A helical minibinder against ribosomal protein bL25

The starting design is an 86-residue minibinder that lays two helices across the strands and neighbouring loops of its target, the L25 domain of large ribosomal subunit protein bL25.

The target sequence is: MSTKIAAELRSDFGKGAARQARRDEKIPAVIYGQGSEPVHVLLPARETTLAIRGQAAAELILDIEGTERKVVVKDIQRDPLKQIVEHLDLLVAA

The starting binder sequence is: SRKAWLRRQEREYKRHKRRAFKLQRELGDKDEEGAEYIRKFGERLFPVFIDLENKGPSSPKAIEAYEKTAAEGSKRLDEIKKKLDQ

Predicted structure:
């Protein structure tokens, strides 16, 4: 069973947007499939961190404004000192 | 071999990403323009790397897109780091 996570489309890319996302306990992520435009989202930090912890290959179902998208975690950017997830690179899955 | 080539590209991709995020953490609030550039660089590099991975060494367009993006980003990271260290 894949974990379902509510994802918010990012509309704010200006100054301090990444810092604001961390204050709101969100993780920025980019979703990319071959040939499509990348989609930029914010994921809830607690749920997302738990979903990818301890899994060899994490699959997520993202609910993006009512549309479900299956993705696979391709890369995780972590702060090694604070042990927090800073950003995710996500591939569109079948 | 294609697999060896792809492993080298993936290693370099991850090195760019790790360097970029490390510098972003070092900047904190000291250089908001630099931090925003680093975020955009990381987000731009991912699609061009995935296209490179999928199309392989026989795609000059995929290679050029990835190498141009990585080189431009690396140069700008050098400039941001130099400014921070002053």
């Amino acid at each position: 069973m894949s974990t379902k996570i509510a994802a918010e489309l990012r509309s704010d890319f200006g100054k301090g947007a990444a810092r604001q996302a961390r204050r709101d306990e969100k993780i920025p992520a980019v979703i990319y499939g071959q040939g499509s435009e990348p989609v930029h989202v914010l994921l809830p930090a607690r749920e997302t961190t738990l979903a990818i912890r301890g899994q060899a290959a994490a699959e997520l179902i993202l609910d993006i404004e009512g549309t479900e998208r299956k993705v696979v975690v391709k890369d995780i950017q972590r702060d090694p000192l604070k042990q927090i997830v800073e950003h995710l690179d996500l591939l569109v899955a079948a | 071999s294609r697999k060896a080539w792809l492993r080298r590209q993936e290693r370099e991709y991850k090195r760019h990403k790790r360097r970029a995020f490390k510098l972003q953490r070092e900047l904190g609030d000291k250089d908001e323009e630099g931090a925003e550039y680093i975020r955009k660089f990381g987000e731009r590099l991912f699609p061009v790397f995935i296209d490179l991975e999928n199309k392989g060494p026989s795609s000059p367009k995929a290679i050029e897109a990835y190498e141009k993006t990585a080189a431009e980003g690396s140069k700008r990271l050098d400039e941001i780091k130099k400014k921070l260290d002053q």

On the binder's first helix, Tyr13 and Lys17 engage target Asp89, while Phe21 and Arg25 lie near target Gln77 and Glu86. On the second, Phe46, Pro47, Ile50 and Asp51 gather around target Tyr32. All structures and changes in binding here come from computation, not from measurement. Every mutation is in the binder, and each design is compared with the parent sequence, meaning the best one so far.

Binder Arg39 lies near the like-charged target Arg10, and binder Asp51 hydrogen-bonds to and rests against target Tyr32. Do p.Arg39Lys and p.Asp51Gly together make the association less stable? Yes, it is predicted to become far less stable, with no reliable binding arrangement. Lysine keeps the positive charge, while glycine gives up the side chain and tends to loosen helices. Glycine is the likelier cause, but the pair cannot be separated.

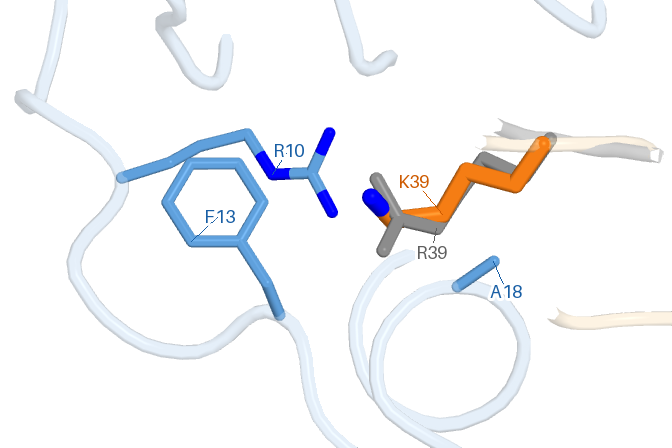
The p.Arg39Lys site, overlaid on the parent pose near target Arg10, Phe13 and Ala18, with the old side chain gray, the new one orange and target residues blue. Here and below, any dashes link polar atoms that lie close in one sampled model; a bond that most other predictions lack is treated as absent in the text.

Binder Phe21 rests against target Gln77 and His87. Is p.Phe21Glu worth making? Probably not; binding is predicted to fall. Glutamate still touches Gln77 but loses His87 and brings a negative charge close to target Asp75, which probably repels it. Binder Arg25 also trades its packing against target Glu86 for Pro80.

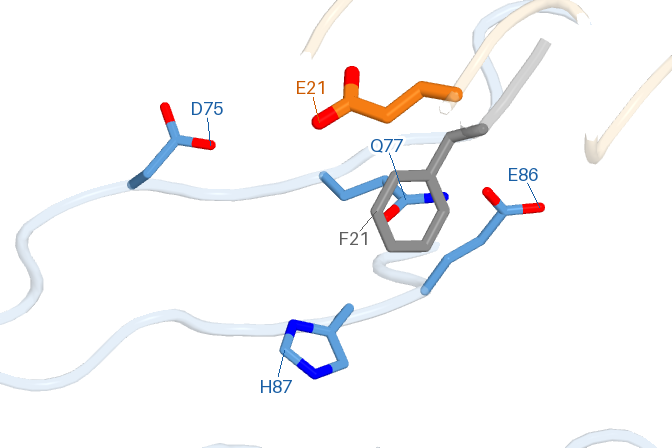
The p.Phe21Glu site with target Asp75, Gln77, Glu86 and His87.

Binder Glu32 only grazes target Lys15, while binder Glu53 forms a salt bridge with target Lys74. Is combining p.Glu32Ala with p.Glu53Ala deleterious to binding? Yes, severely so in the prediction, which finds no convincing complex. Losing the salt bridge is a plausible reason, although both mutations remove an acid near a target lysine and either could matter.

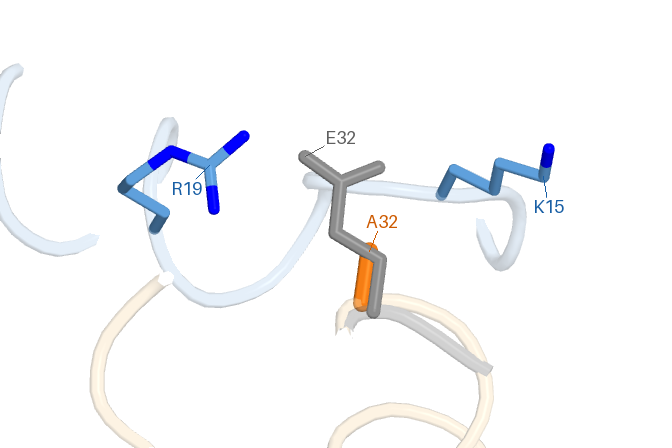
The p.Glu32Ala site, overlaid on the parent pose near target Lys15 and Arg19.

Binder Glu10 makes glancing contact with target Lys74, and binder Glu43 pairs with target Arg10 while touching His40 and His87. Should a design with p.Glu10Tyr and p.Glu43Gln keep, gain or lose binding? It is likely to lose a great deal, and its placement becomes uncertain. Two charges disappear and a bulky ring arrives, with no way to assign the blame.

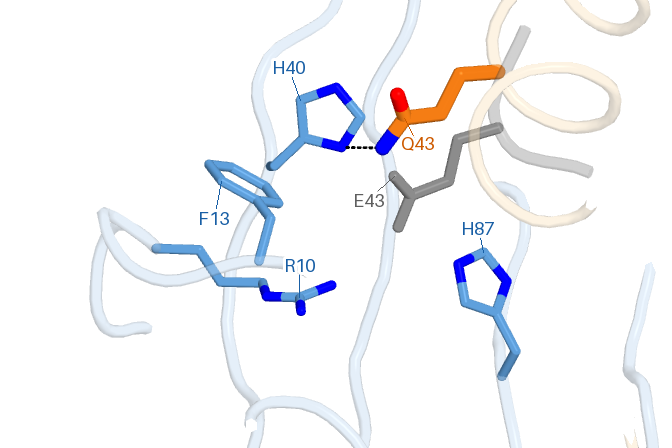
The p.Glu43Gln site with target Arg10, Phe13, His40 and His87.

Binder Glu43 has that salt bridge to target Arg10, and binder Ile50 sits against target Tyr32, Lys74 and Leu91. If p.Glu43Tyr and p.Ile50Trp were made, would binding suffer? Yes, it is predicted to suffer badly, and no dependable pose emerges. Two large rings may crowd positions that already touch the target.

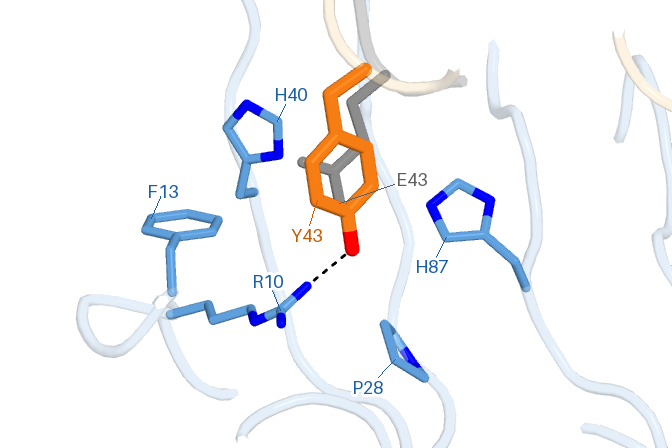
The p.Glu43Tyr site with target Arg10, Phe13, Pro28, His40 and His87.

Binder Ile50 packs against target Tyr32, and its neighbour Asp51 hydrogen-bonds to the same residue. Do p.Ile50Leu and p.Asp51Trp destabilize the association? Yes, the computed association is much less stable, with no clear docking position. Leucine alters the branching, and tryptophan replaces a small hydrogen-bond acceptor with a large ring. Either might spoil the fit around that tyrosine.

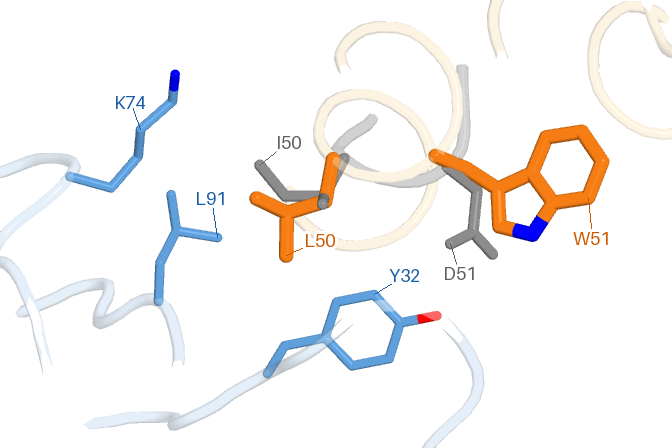
The p.Ile50Leu and p.Asp51Trp sites, overlaid on the parent pose near target Tyr32, Lys74 and Leu91.

The parent still has Phe21 against target Gln77 and His87. Would p.Phe21Asn be worthwhile? Probably not here, since weaker binding is predicted. Asparagine keeps the Gln77 contact and hydrogen-bonds to target Glu86 and the backbone of Arg78. Elsewhere, binder Glu32 settles against target Lys15, and binder Asp51 stops packing on target Tyr32. In this sequence the new bonds apparently do not repay the lost packing.

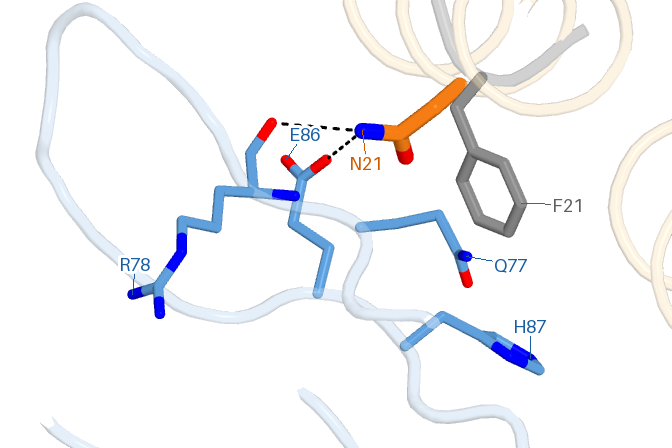
The p.Phe21Asn site with target Gln77, Arg78, Glu86 and His87.

Binder Phe46 is surrounded by target Val30, Tyr32, Lys74, Asp89, Leu90 and Leu91. Is p.Phe46Leu deleterious? Yes, it is predicted to be highly deleterious, leaving no trustworthy complex. Leucine is also hydrophobic, so the site seems to need the size and flat shape of the phenyl ring.

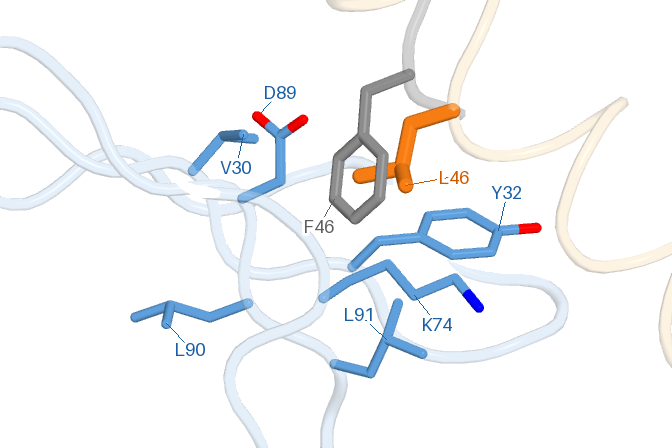
The p.Phe46Leu site with target Val30, Tyr32, Lys74, Asp89, Leu90 and Leu91.

Binder Glu10 only brushes target Lys74. Is the p.Glu10Asp design expected to keep, gain or lose binding? It is expected to lose heavily, and cannot be placed with confidence. So faint a contact does not explain this. Aspartate's shorter reach or poorer suitability for helices might contribute.

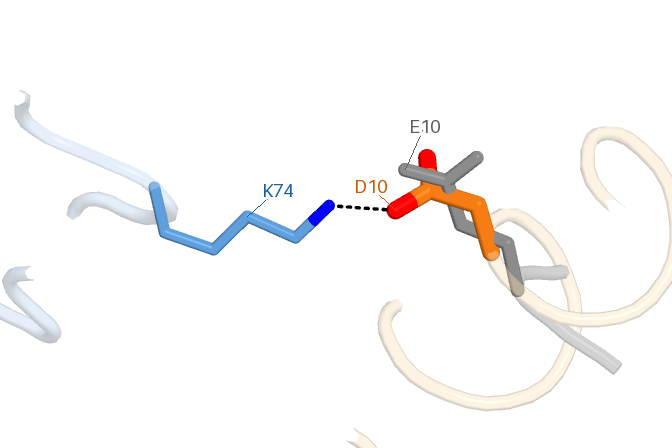
The p.Glu10Asp site with target Lys74.

Binder Glu32 lies at the edge of target Lys15, and binder Pro47 touches target Tyr32 and Pro38. Would binding suffer with p.Glu32Tyr and p.Pro47Met? No, it is predicted to improve, and this design becomes the parent sequence. The new tyrosine packs against Lys15, and methionine keeps both of proline's partners. Binder Glu10 gains a salt bridge to target Lys74, and binder Phe21 now touches target Glu86 as binder Arg25 stops packing there. Target Arg10 loses both its unfavourable neighbour, binder Arg39, and its salt bridge to binder Glu43. Added packing and a more regular helix without proline could both help, but neither mutation is tested alone.

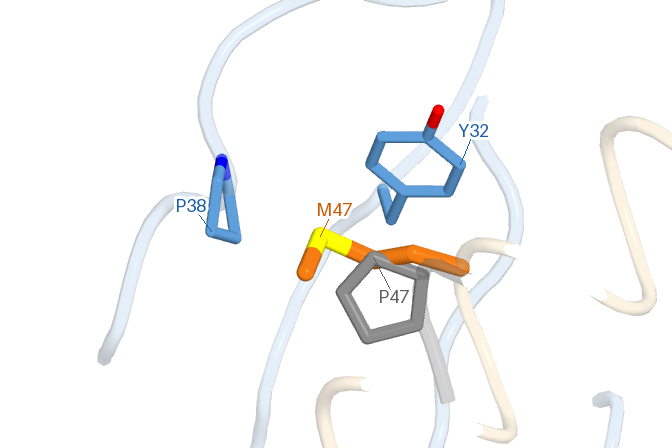
The p.Pro47Met site with target Tyr32 and Pro38.

In the new parent, binder Arg25 hydrogen-bonds to the backbone of target Arg78. Does p.Arg25Pro make the association less stable? Yes, much less stable in the model. Proline makes no lasting contact with the target, and binder Phe21 loses touch with target Glu86. Proline cannot donate the hydrogen bond and may also distort the first helix.

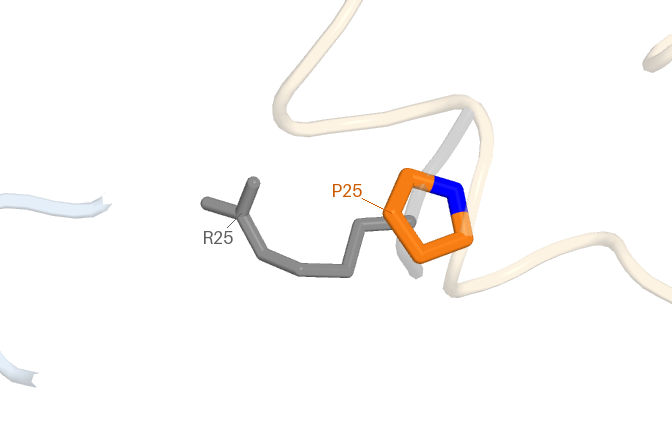
The p.Arg25Pro site, with the old binder overlaid on the new pose and no target residue near enough to draw.

Binder Phe21 now contacts target Gln77 and Glu86, and binder Phe46 contacts target Val30, Tyr32, Lys74 and Asp89. Are p.Phe21Leu and p.Phe46Leu worth making together? Probably not; predicted binding falls steeply and no secure pose is found. Leucine at 46 did the same alone in the earlier parent, so this says little about leucine at 21.

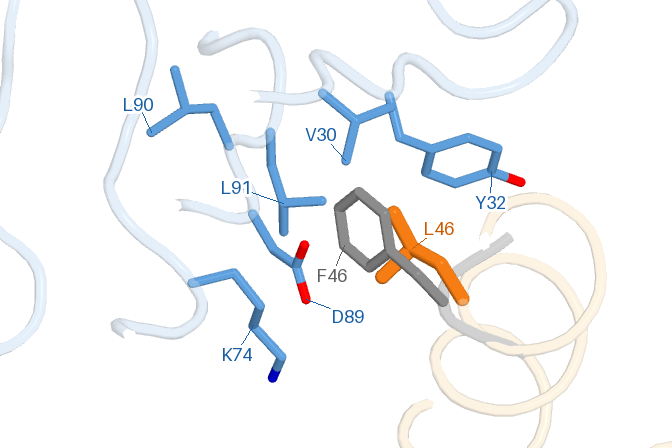
The p.Phe46Leu site with target Val30, Tyr32, Lys74, Asp89, Leu90 and Leu91.

Binder Phe46 occupies that same patch between target Val30, Tyr32, Lys74 and Asp89. Is p.Phe46Tyr deleterious? Yes, strongly so by prediction, and the binding arrangement becomes unreliable. The only addition is a hydroxyl, which may lack room or a hydrogen-bond partner. Together with the leucine result, this suggests a closely fitted site.

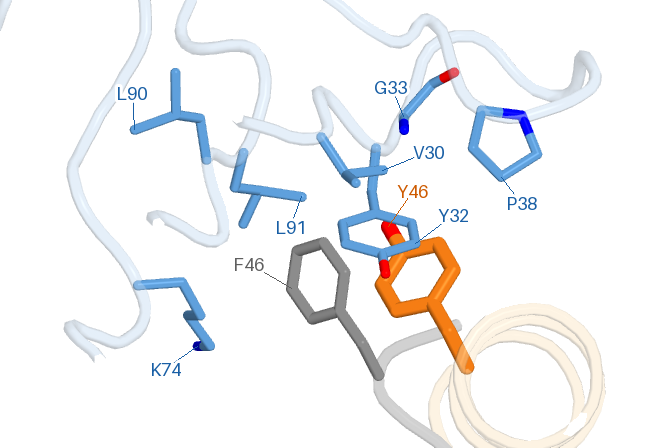
The p.Phe46Tyr site with target Val30, Tyr32, Pro38, Lys74, Leu90 and Leu91.

Beside binder Phe46 and its patch, binder Met47 covers target Tyr32 and Pro38. Should p.Phe46Tyr with p.Met47Lys keep, gain or lose binding? A large loss is likely, with no credible complex. Tyrosine alone was enough for that, so all this shows about lysine is that it offers no rescue.

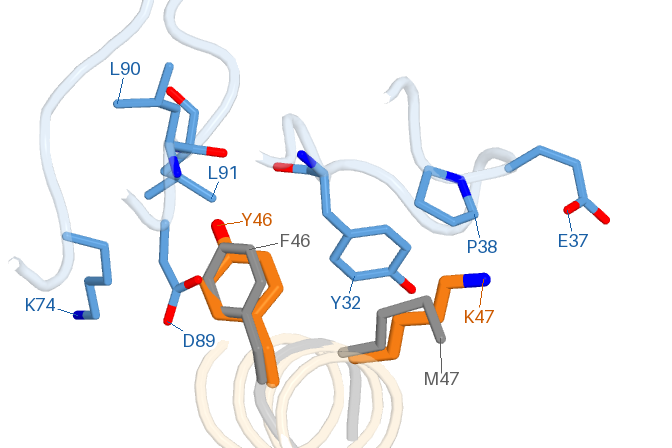
The p.Phe46Tyr and p.Met47Lys sites, overlaid on the parent pose near target Tyr32, Glu37, Pro38 and Lys74.

Binder Arg25 reaches the backbone of target Arg78. If p.Arg25Trp were made, would binding suffer? Yes, the modelled loss is large, and the binder has no well-defined placement. Like proline, tryptophan probably cannot stand in for a long, flexible, positive hydrogen-bond donor near target Asp79 and Glu86.

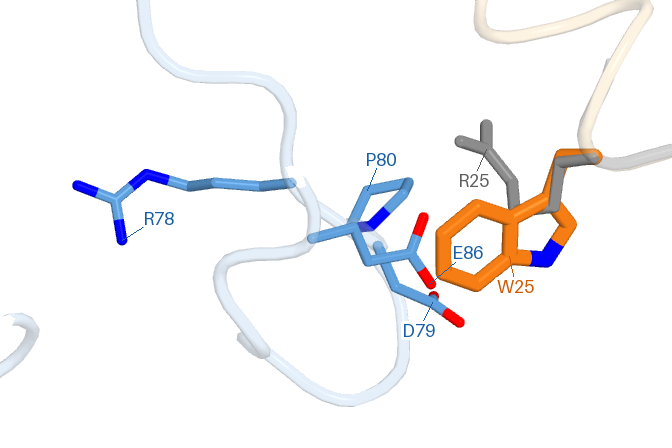
The p.Arg25Trp site, overlaid on the parent pose near target Arg78, Asp79, Pro80 and Glu86.

Binder Met47 rests on target Tyr32 and Pro38. Does p.Met47Ser destabilize the association? Yes, sharply, according to the prediction, which gives no firm pose. Both proline and methionine offered nonpolar surface to these two rings, and serine is probably too small and polar to do so.

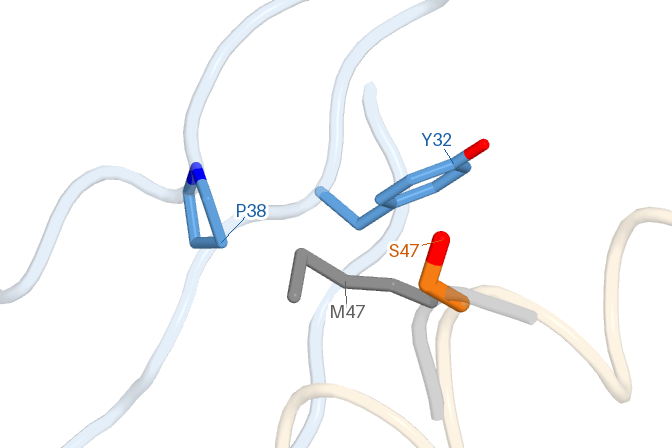
The p.Met47Ser site with target Tyr32 and Pro38.

Binder Lys17 forms a salt bridge with target Asp89, and binder Asp51 hydrogen-bonds to target Tyr32. Are p.Lys17Arg and p.Asp51Glu worth making? Probably, yes. A gain in binding is predicted, and both pass into the parent sequence. Arginine keeps the salt bridge and adds a hydrogen bond to target His87. Glutamate keeps its hydrogen bond and also packs against the tyrosine, while binder Tyr13 gains contact with target Asp75. Longer side chains with unchanged charges may reach their partners better, though their separate contributions are unknown.

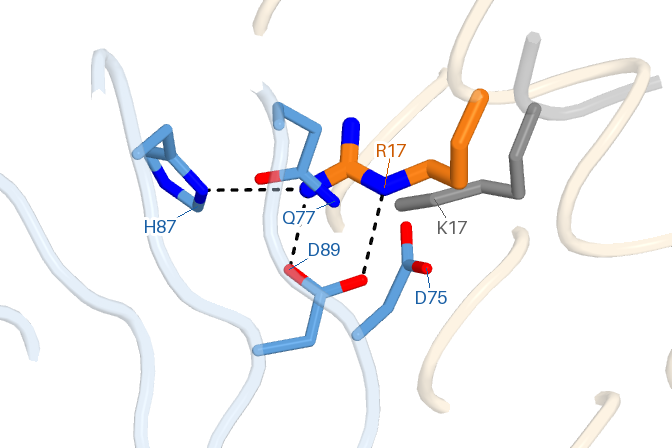
The p.Lys17Arg site with target Asp75, Gln77, His87 and Asp89.

In this parent, binder Phe21 lies against target Gln77 and His87. Is p.Phe21Asn deleterious here? No, it is predicted to be advantageous, and it is kept. Asparagine touches Gln77 and hydrogen-bonds to target Glu86 and the Arg78 backbone, just as it did when it lowered predicted binding in the starting design. Its own contacts therefore do not explain the reversal. Perhaps the intervening mutations hold the helices well enough for those bonds to pay off.

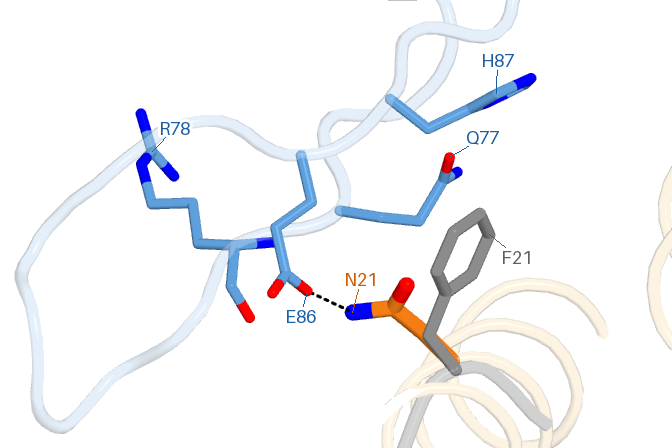
The p.Phe21Asn site with target Gln77, Arg78, Glu86 and His87.

This last design is the best overall, carrying p.Lys17Arg, p.Phe21Asn, p.Glu32Tyr, p.Pro47Met and p.Asp51Glu. Its interface is modelled with confidence, and its predicted binding is far better than that of the starting design.

The final binder sequence is: SRKAWLRRQEREYKRHRRRANKLQRELGDKDYEGAEYIRKFGERLFMVFIELENKGPSSPKAIEAYEKTAAEGSKRLDEIKKKLDQ

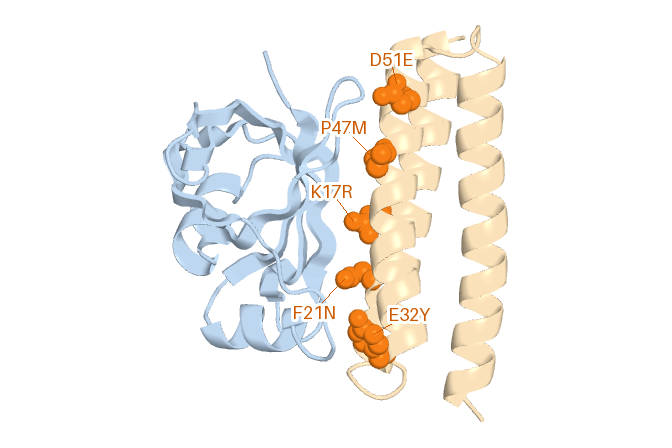
The whole final complex, with the target pale blue, the binder pale orange and side chains that differ from the start as orange spheres.

Against this target, the predictions favor a fitted nonpolar core on the binder's second helix: phenylalanine at 46, flanked by Met47 and Ile50, covering the patch around target Val30, Tyr32, Pro38 and Leu91. At its rim, binder Glu51 hydrogen-bonds to target Tyr32 and binder Glu53 pairs with target Lys74. Farther along, binder Glu43 meets target His40, and binder Tyr32 packs on target Gly14 and Lys15. Support for positions 32, 43, 50, 51 and 53 rests on contacts and paired mutations only.

On the first helix, the predictions favor hydrogen-bond donors and positive charges facing the target's acids. Binder Tyr13, Lys14 and Arg17 serve target Asp75 and Asp89, while binder Asn21 and Arg25 engage target Glu86 and the Arg78 backbone. Asparagine at 21 is favored only in the improved sequence. The predictions argue against leucine or tyrosine at 46, serine at 47, proline or tryptophan at 25, glutamate at 21, and shortening Glu10 to aspartate.